# A minibinder for a Vibrio transcription activator

The target is the effector binding domain of a bacterial transcription activator from Vibrio.

Target sequence: MEPDIIHLPVMKFAGCREALDLHSGNLSEVQQAWYRFFHLDSGLLKHKVRNNQFWGVTSEIDSIPHTYMAGCQVAEYDLNLSTHGIETFETRAQQFARFEHRGHVDNMGETICQAFEWLKQSDFELEDTYILEMYDERCDSDYQESYVVELYFPVQHTNRG

Starting binder sequence: MKENSLGSKLGRIRRIIEYALVFMLVLEIKEAIKNGEEVTAEDIREKWKEIKENFDEMMEKFE

All structures and binding effects here are computed rather than measured, so they may be mistaken.

## The centre and rim of the interface

Design 1 makes the mutation Tyr19→Arg in the binder's helix 1. The tyrosine lies against target His101, His104, Val105, Met108, Tyr147 and Val149, and hydrogen-bonds to the backbone of Gly103 and Val105. The modelled interface deteriorates, and the starting binder remains the template. Arginine keeps the bond to Gly103 but loses both histidines and the bond to Val105. A charge is probably unwelcome among these largely nonpolar neighbours.

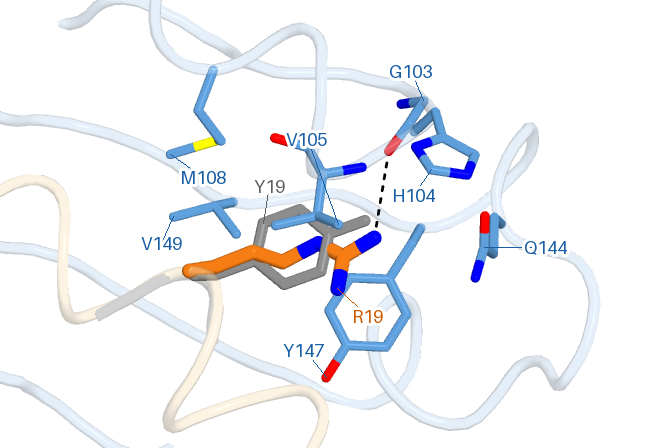
Tyr19→Arg near target Gly103, Val105, Met108 and Tyr147, with the old side chain gray, the new one orange and the target's residues blue. The close-ups each come from a single predicted structure, whose polar contacts are dashed; the text follows the consensus of the predictions, so the two can differ.

In helix 2, binder Met58 only grazes target Asn26, Ser28 and Gln31. With Met58→Leu, design 2 leaves predicted affinity about the same, and the template stands. Leucine rests against Gln31, but this peripheral site seems to accept either nonpolar side chain.

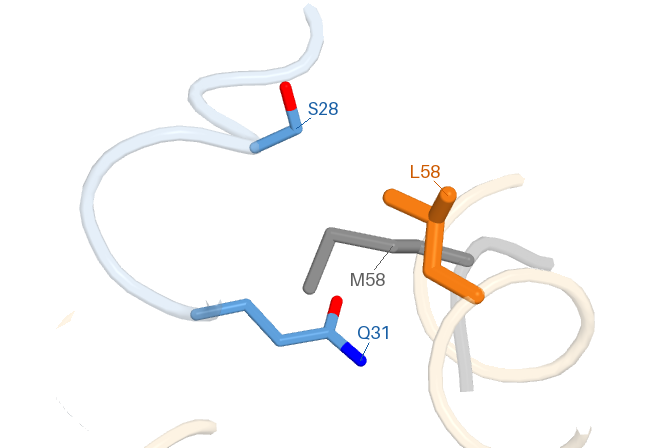
Met58→Leu beside target Ser28 and Gln31, with the old binder laid onto the new pose.

Design 3 carries Glu31→Phe in helix 1, where the glutamate brushes target Leu22, His23 and Ile61. It is predicted to bind more weakly and is set aside. The ring meets Leu22 and Ile61, while binder Leu27 loses its own contact with Leu22. The new bulk may displace existing packing more than it adds any.

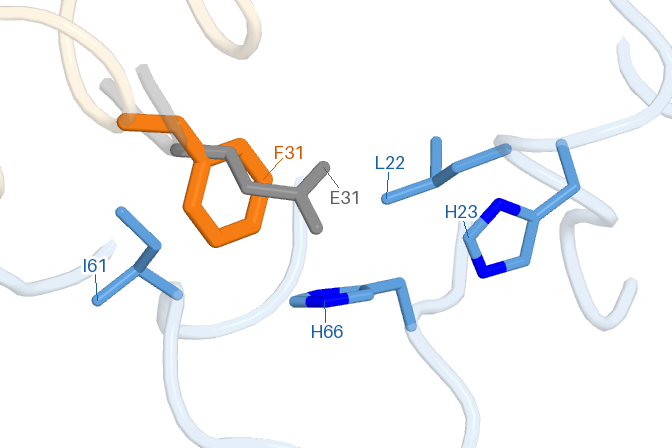
Glu31→Phe near target Leu22, His23, Ile61 and His66.

Design 4 combines Arg15→Glu and Leu21→Lys. The arginine lies along target Tyr147 and hydrogen-bonds to it, and the leucine touches target Leu27. By the model, this binder is far less likely to bind, and it is dropped. No reliable pose emerges. Glutamate near the target's acidic Asp140 and Asp142 could be repelled, and lysine puts a charge on a nonpolar contact, but the two effects cannot be separated.

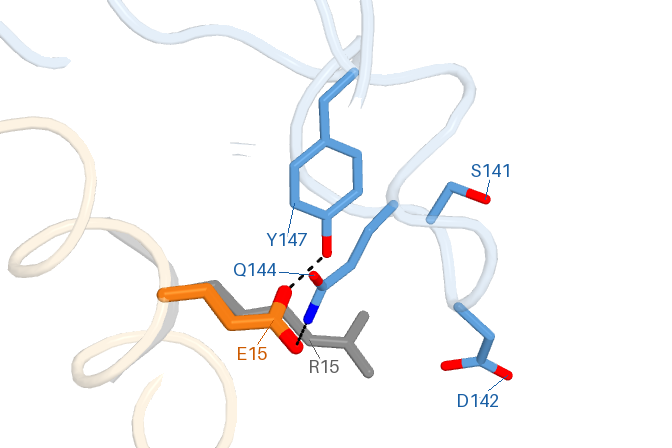
Arg15→Glu near target Ser141, Asp142, Gln144 and Tyr147.

Phe23→Tyr and Arg45→Phe come together in design 5. Binder Phe23 sits against target Gly56, Thr58, Tyr68, Ile131, Leu132 and Glu133, while Arg45, in helix 2, forms a salt bridge with target Glu110 and touches Cys113. Predicted affinity falls sharply, so neither mutation is kept. The model cannot place this binder with confidence. An added hydroxyl may crowd the site around residue 23, or the loss of the charge pair may be responsible.

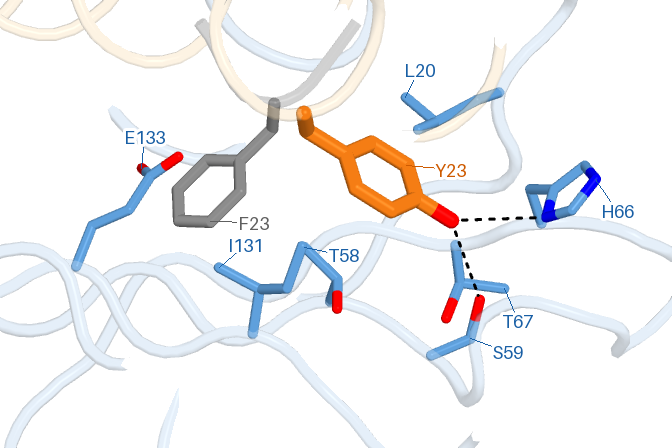
Phe23→Tyr among target Thr58, His66, Ile131 and Glu133.

Design 6 introduces Val22→Ala in the middle of helix 1, where the valine contacts target Met108 and Ile112. The modelled interface improves greatly, and this becomes the template. Alanine touches only Met108. Binder Tyr19 and the backbone of Ala20 now reach target Tyr135, binder Leu21 reaches target Val30, and binder Phe23 shifts away from target Gly56, Thr58 and Tyr68. A small side chain that favors a helix probably lets helix 1 settle more comfortably. The gained contacts are not the whole explanation, since they also appear in design 2.

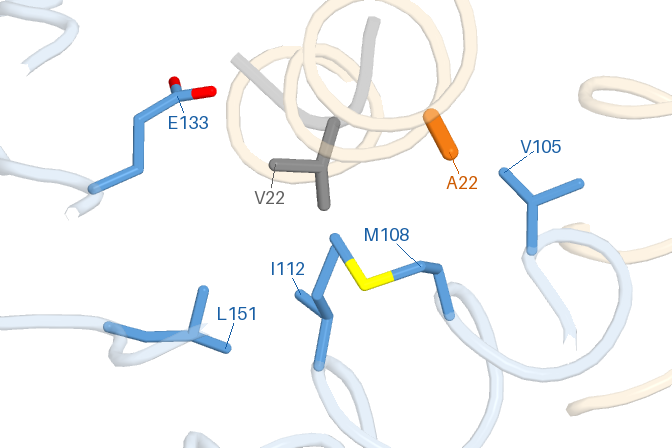
Val22→Ala near target Val105, Met108 and Ile112.

## Both ends of the helix 1 contact surface

Binder Glu18 leans on target Val105, and design 7 reverses its charge with Glu18→Arg. The calculation shows no real preference, so design 6 stays the template. Arginine makes only glancing contact with Val105, while binder Arg15 gains a salt bridge to target Asp142 and binder Ile29 loses some packing. The sign of the charge at position 18 appears to matter little.

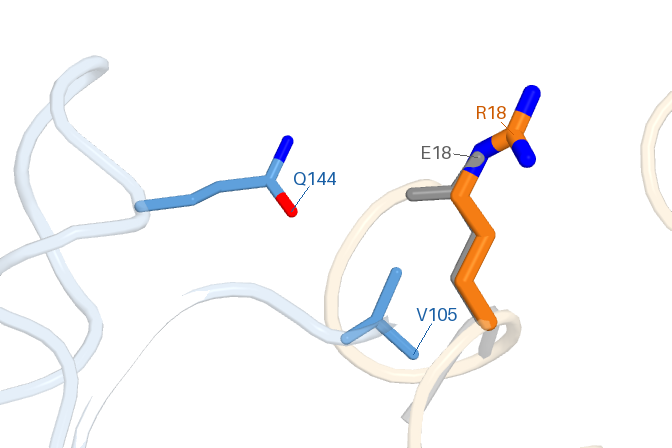
Glu18→Arg beside target Val105 and Gln144.

Design 8 has the single mutation Arg15→Leu. In the current template, the arginine lies against target Gln144 and Tyr147. Predicted binding is much weaker, and the arginine stays. Leucine holds on to Tyr147 alone, and contacts farther along the helix, including binder Tyr19 with target Tyr135, disappear. This polar, acidic loop of the target probably needs the reach and positive charge of arginine.

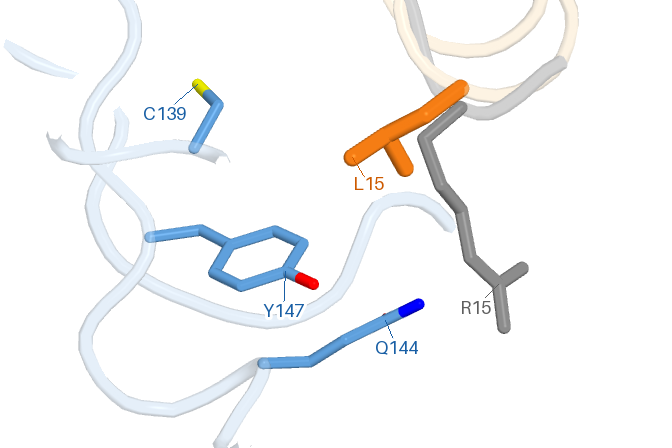
Arg15→Leu near target Cys139, Gln144 and Tyr147.

Design 9 pairs Leu25→Asn with Ile29→Thr. The leucine lightly touches target Gly109 and Ile112, and the isoleucine covers target Ile112, Cys113 and Phe116. The pair is strongly disfavored by the calculation and is not carried forward. Asparagine just skims target Leu27, threonine finds no lasting partner, and binder Val26 loses target Phe116 and Ile131. Polar side chains likely suit this hydrophobic face poorly, and both are also weaker helix formers than those they replace.

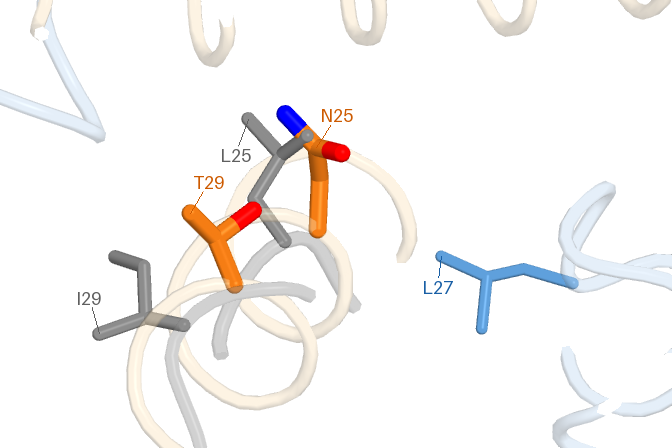
Leu25→Asn and Ile29→Thr with target Leu27, the old binder laid onto the new pose.

Arg12→Leu and Arg15→Ala make up design 10. Binder Arg12 forms a salt bridge with target Asp140 and a hydrogen bond with Asn52, while Arg15 contacts target Gln144 and Tyr147. The modelled interface deteriorates badly, leaving the template as it is. Leucine only grazes target Phe54 and Cys139, and alanine scarcely reaches Cys139 and Tyr147. Removing positive charge beside the acidic loop is a plausible cause. Since replacing Arg15 alone is already costly in design 8, the share due to Arg12 is unknown.

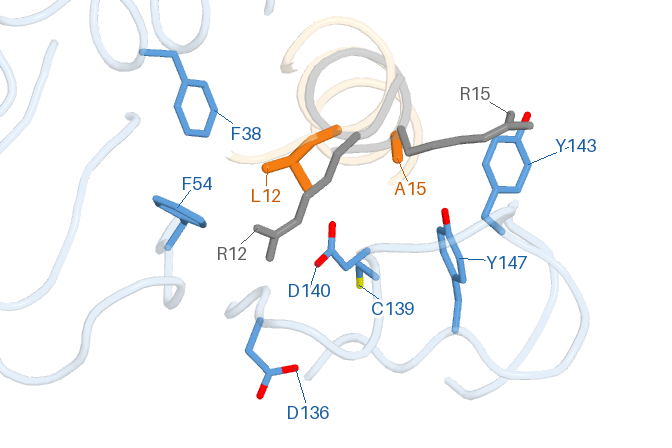
Arg12→Leu and Arg15→Ala near target Phe54, Cys139, Asp140 and Tyr147.

In design 11, Ile13→Phe enlarges a binder residue that rests on target Phe38. Predicted affinity holds roughly steady, and the mutation is not adopted. The ring meets the same Phe38 and finds no further partner, which suggests room for a larger hydrophobic group but little reward for one.

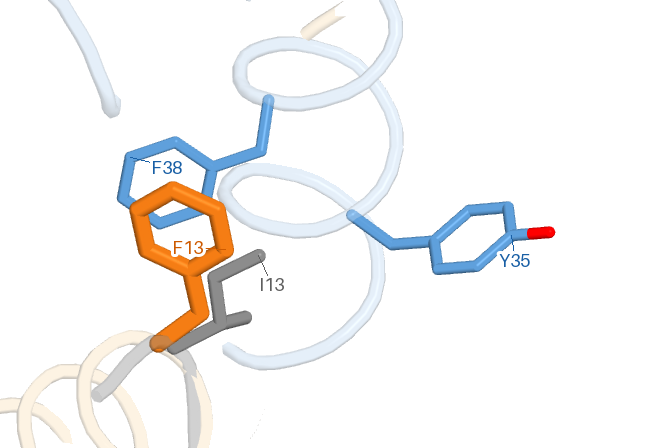
Ile13→Phe beside target Tyr35 and Phe38.

Design 12 brings Ile16→Val and Glu38→Gln. The isoleucine nestles among target Trp34, Phe38 and Tyr135, whereas the glutamate, in the binder's loop, has no persistent contact with the target. The model rates this design less likely to bind, and the template is retained. Valine touches the same aromatic residues, and glutamine also stays clear of the target. The shorter valine may fill the aromatic cluster less well, though neither mutation is tested alone.

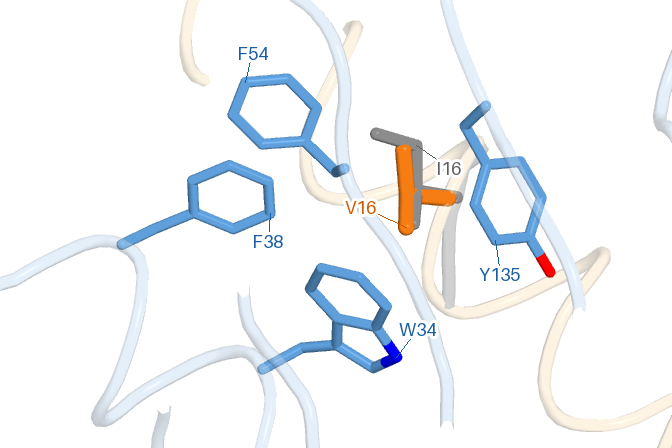
Ile16→Val among target Trp34, Phe38, Phe54 and Tyr135.

## The middle turns of helix 1

Design 13 replaces two binder rings, through Tyr19→Asn and Phe23→Ala. The tyrosine spans target His101, His104, Val105, Met108, Tyr135, Tyr147 and Val149, with hydrogen bonds to the target backbone. The phenylalanine contacts target Met108, Ile131, Leu132, Glu133 and Leu151. This design is predicted to bind more tightly and takes over as the template.

Asparagine keeps Val105, Met108, Tyr135 and Val149 and hydrogen-bonds to target Tyr143. Alanine touches target Tyr68, and its backbone bonds to Glu133. Binder Arg15 also gains contacts with target Ser141, Asp142 and Tyr143. Less bulk may let the helix lie closer and make these polar contacts, but the gain belongs to the two mutations together.

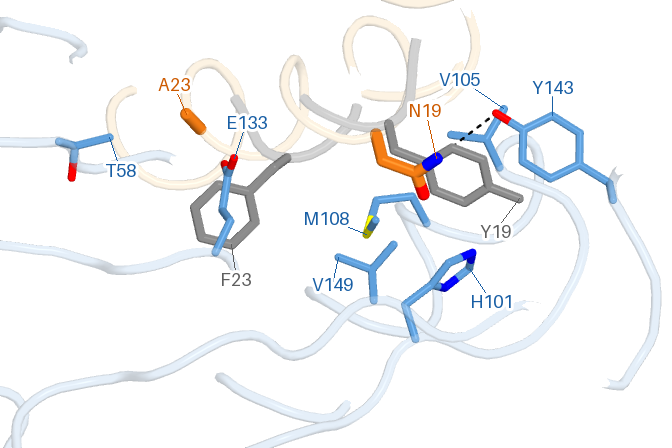
Tyr19→Asn and Phe23→Ala near target Val105, Met108, Glu133 and Tyr143.

Design 14 applies Ala22→Val to the new template, in which the alanine touches target Met108. Predicted affinity falls, so alanine is kept. Valine adds contacts with target Ile112 and Glu133, yet binder Arg15 and Glu18 lose their hydrogen bonds to target Tyr143. As design 6 also suggests, a branched side chain here seems to keep the helix from its preferred seat, even while touching more of the target.

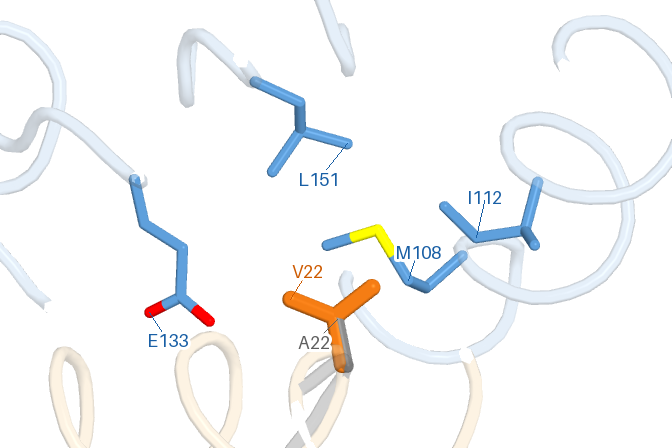
Ala22→Val near target Met108, Ile112, Glu133 and Leu151.

Val26→Ala and Glu31→Leu are combined in design 15. The valine sits among target Ile112, Phe116, Ile131 and Phe153, and the glutamate brushes target Leu22, His23 and His66. The calculation disfavors this design by a wide margin, and it is discarded. Alanine retains the phenylalanines but loses both isoleucines, and leucine makes only faint contact with target Glu60 and His66. An underfilled hydrophobic pocket is a likely cause, although design 3 hints that replacing Glu31 with a nonpolar residue carries its own cost.

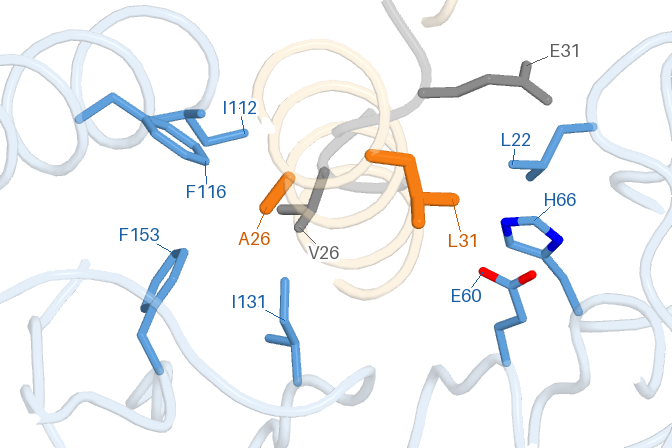
Val26→Ala and Glu31→Leu with target His66, Ile112, Phe116, Ile131 and Phe153.

Design 16 carries Ala20→Ser and Leu21→His. The alanine rests against target Trp34, with its backbone bonded to Tyr135, and the leucine contacts target Leu27 and Val30. The binder is predicted to bind more weakly, and the template does not change. Both new residues keep those partners, with serine adding a hydrogen bond to Trp34 and histidine one to the backbone of target Leu27. However, binder Lys30 and Lys34 lose their salt bridges to target Asp128. The added hydrogen bonds may not repay the cost of burying polar groups.

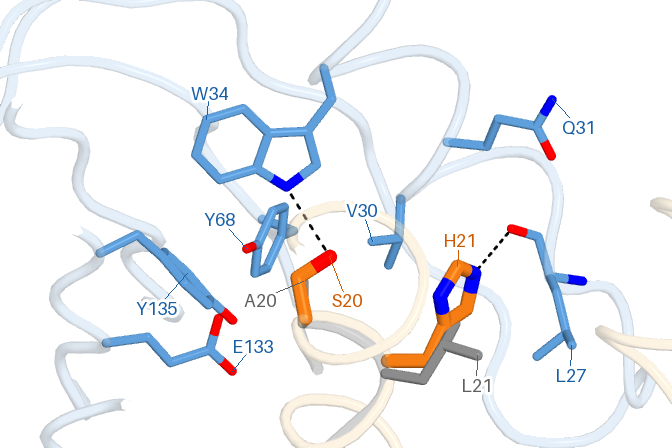
Ala20→Ser and Leu21→His near target Leu27, Val30, Trp34 and Tyr135.

Design 17 makes Ala20→Ser alone, at the same contact with target Trp34 and Tyr135. The modelled interface is neither clearly better nor worse, and alanine stays. Serine again bonds to Trp34 and also touches target Tyr68. Because serine is tolerated, the decline in design 16 probably comes from histidine at the nonpolar position 21.

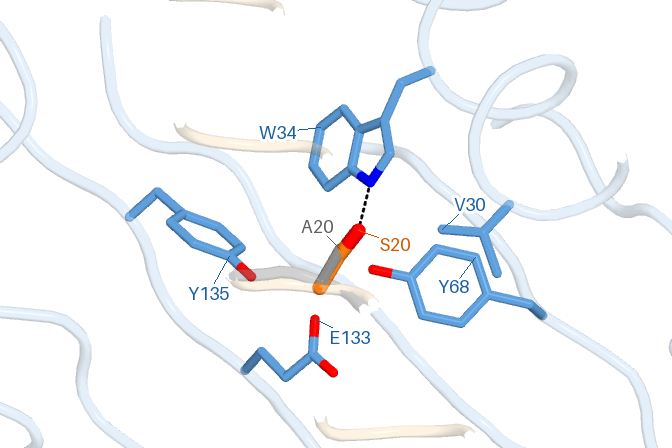
Ala20→Ser near target Trp34, Tyr68 and Tyr135.

## What the target wants from a binder

The best design overall is design 13, which carries Tyr19→Asn, Val22→Ala and Phe23→Ala. It has a confidently modelled interface and is predicted to bind much more tightly than the starting binder.

Final binder sequence: MKENSLGSKLGRIRRIIENALAAMLVLEIKEAIKNGEEVTAEDIREKWKEIKENFDEMMEKFE

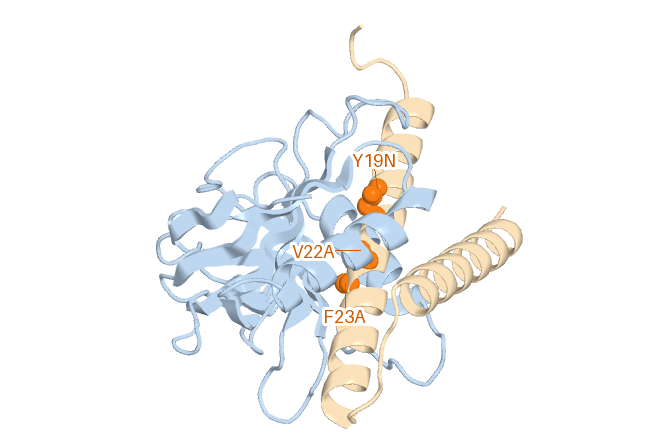
The final complex, with the target pale blue, the binder pale orange and the side chains that differ from the start as orange spheres.

The predictions favor a first helix with a compact middle. Alanine at binder position 22 has the clearest support, Asn19 and Ala23 are favored as a pair, and position 20 accepts alanine or serine.

Around that middle, the model prefers hydrophobic side chains: binder Ile16 in the target's aromatic cluster of Trp34, Phe38 and Tyr135, Leu21 against target Leu27 and Val30, and Leu25, Val26 and Ile29 toward target Ile112 and Phe116. Most of this evidence comes from paired mutations. Binder Trp48, in helix 2, also covers target Val105, Met108 and Gly109, though it is never varied.

Positive charges meet the target's acidic edges. Binder Arg15, beside target Asp142, is the best supported, and the final model also pairs binder Arg12 with target Asp140, Lys30 and Lys34 with Asp128, and Arg45 with Glu110. Binder positions 13, 18 and 58 tolerate the replacements tried.

The predictions argue against removing Arg15, placing arginine at 19 or valine at 22, making Glu31 nonpolar, and shrinking the hydrophobic residues around the compact middle or making them polar. Extra contacts at a mutated position are not enough to raise predicted affinity, which seems to depend more on how the whole helix sits.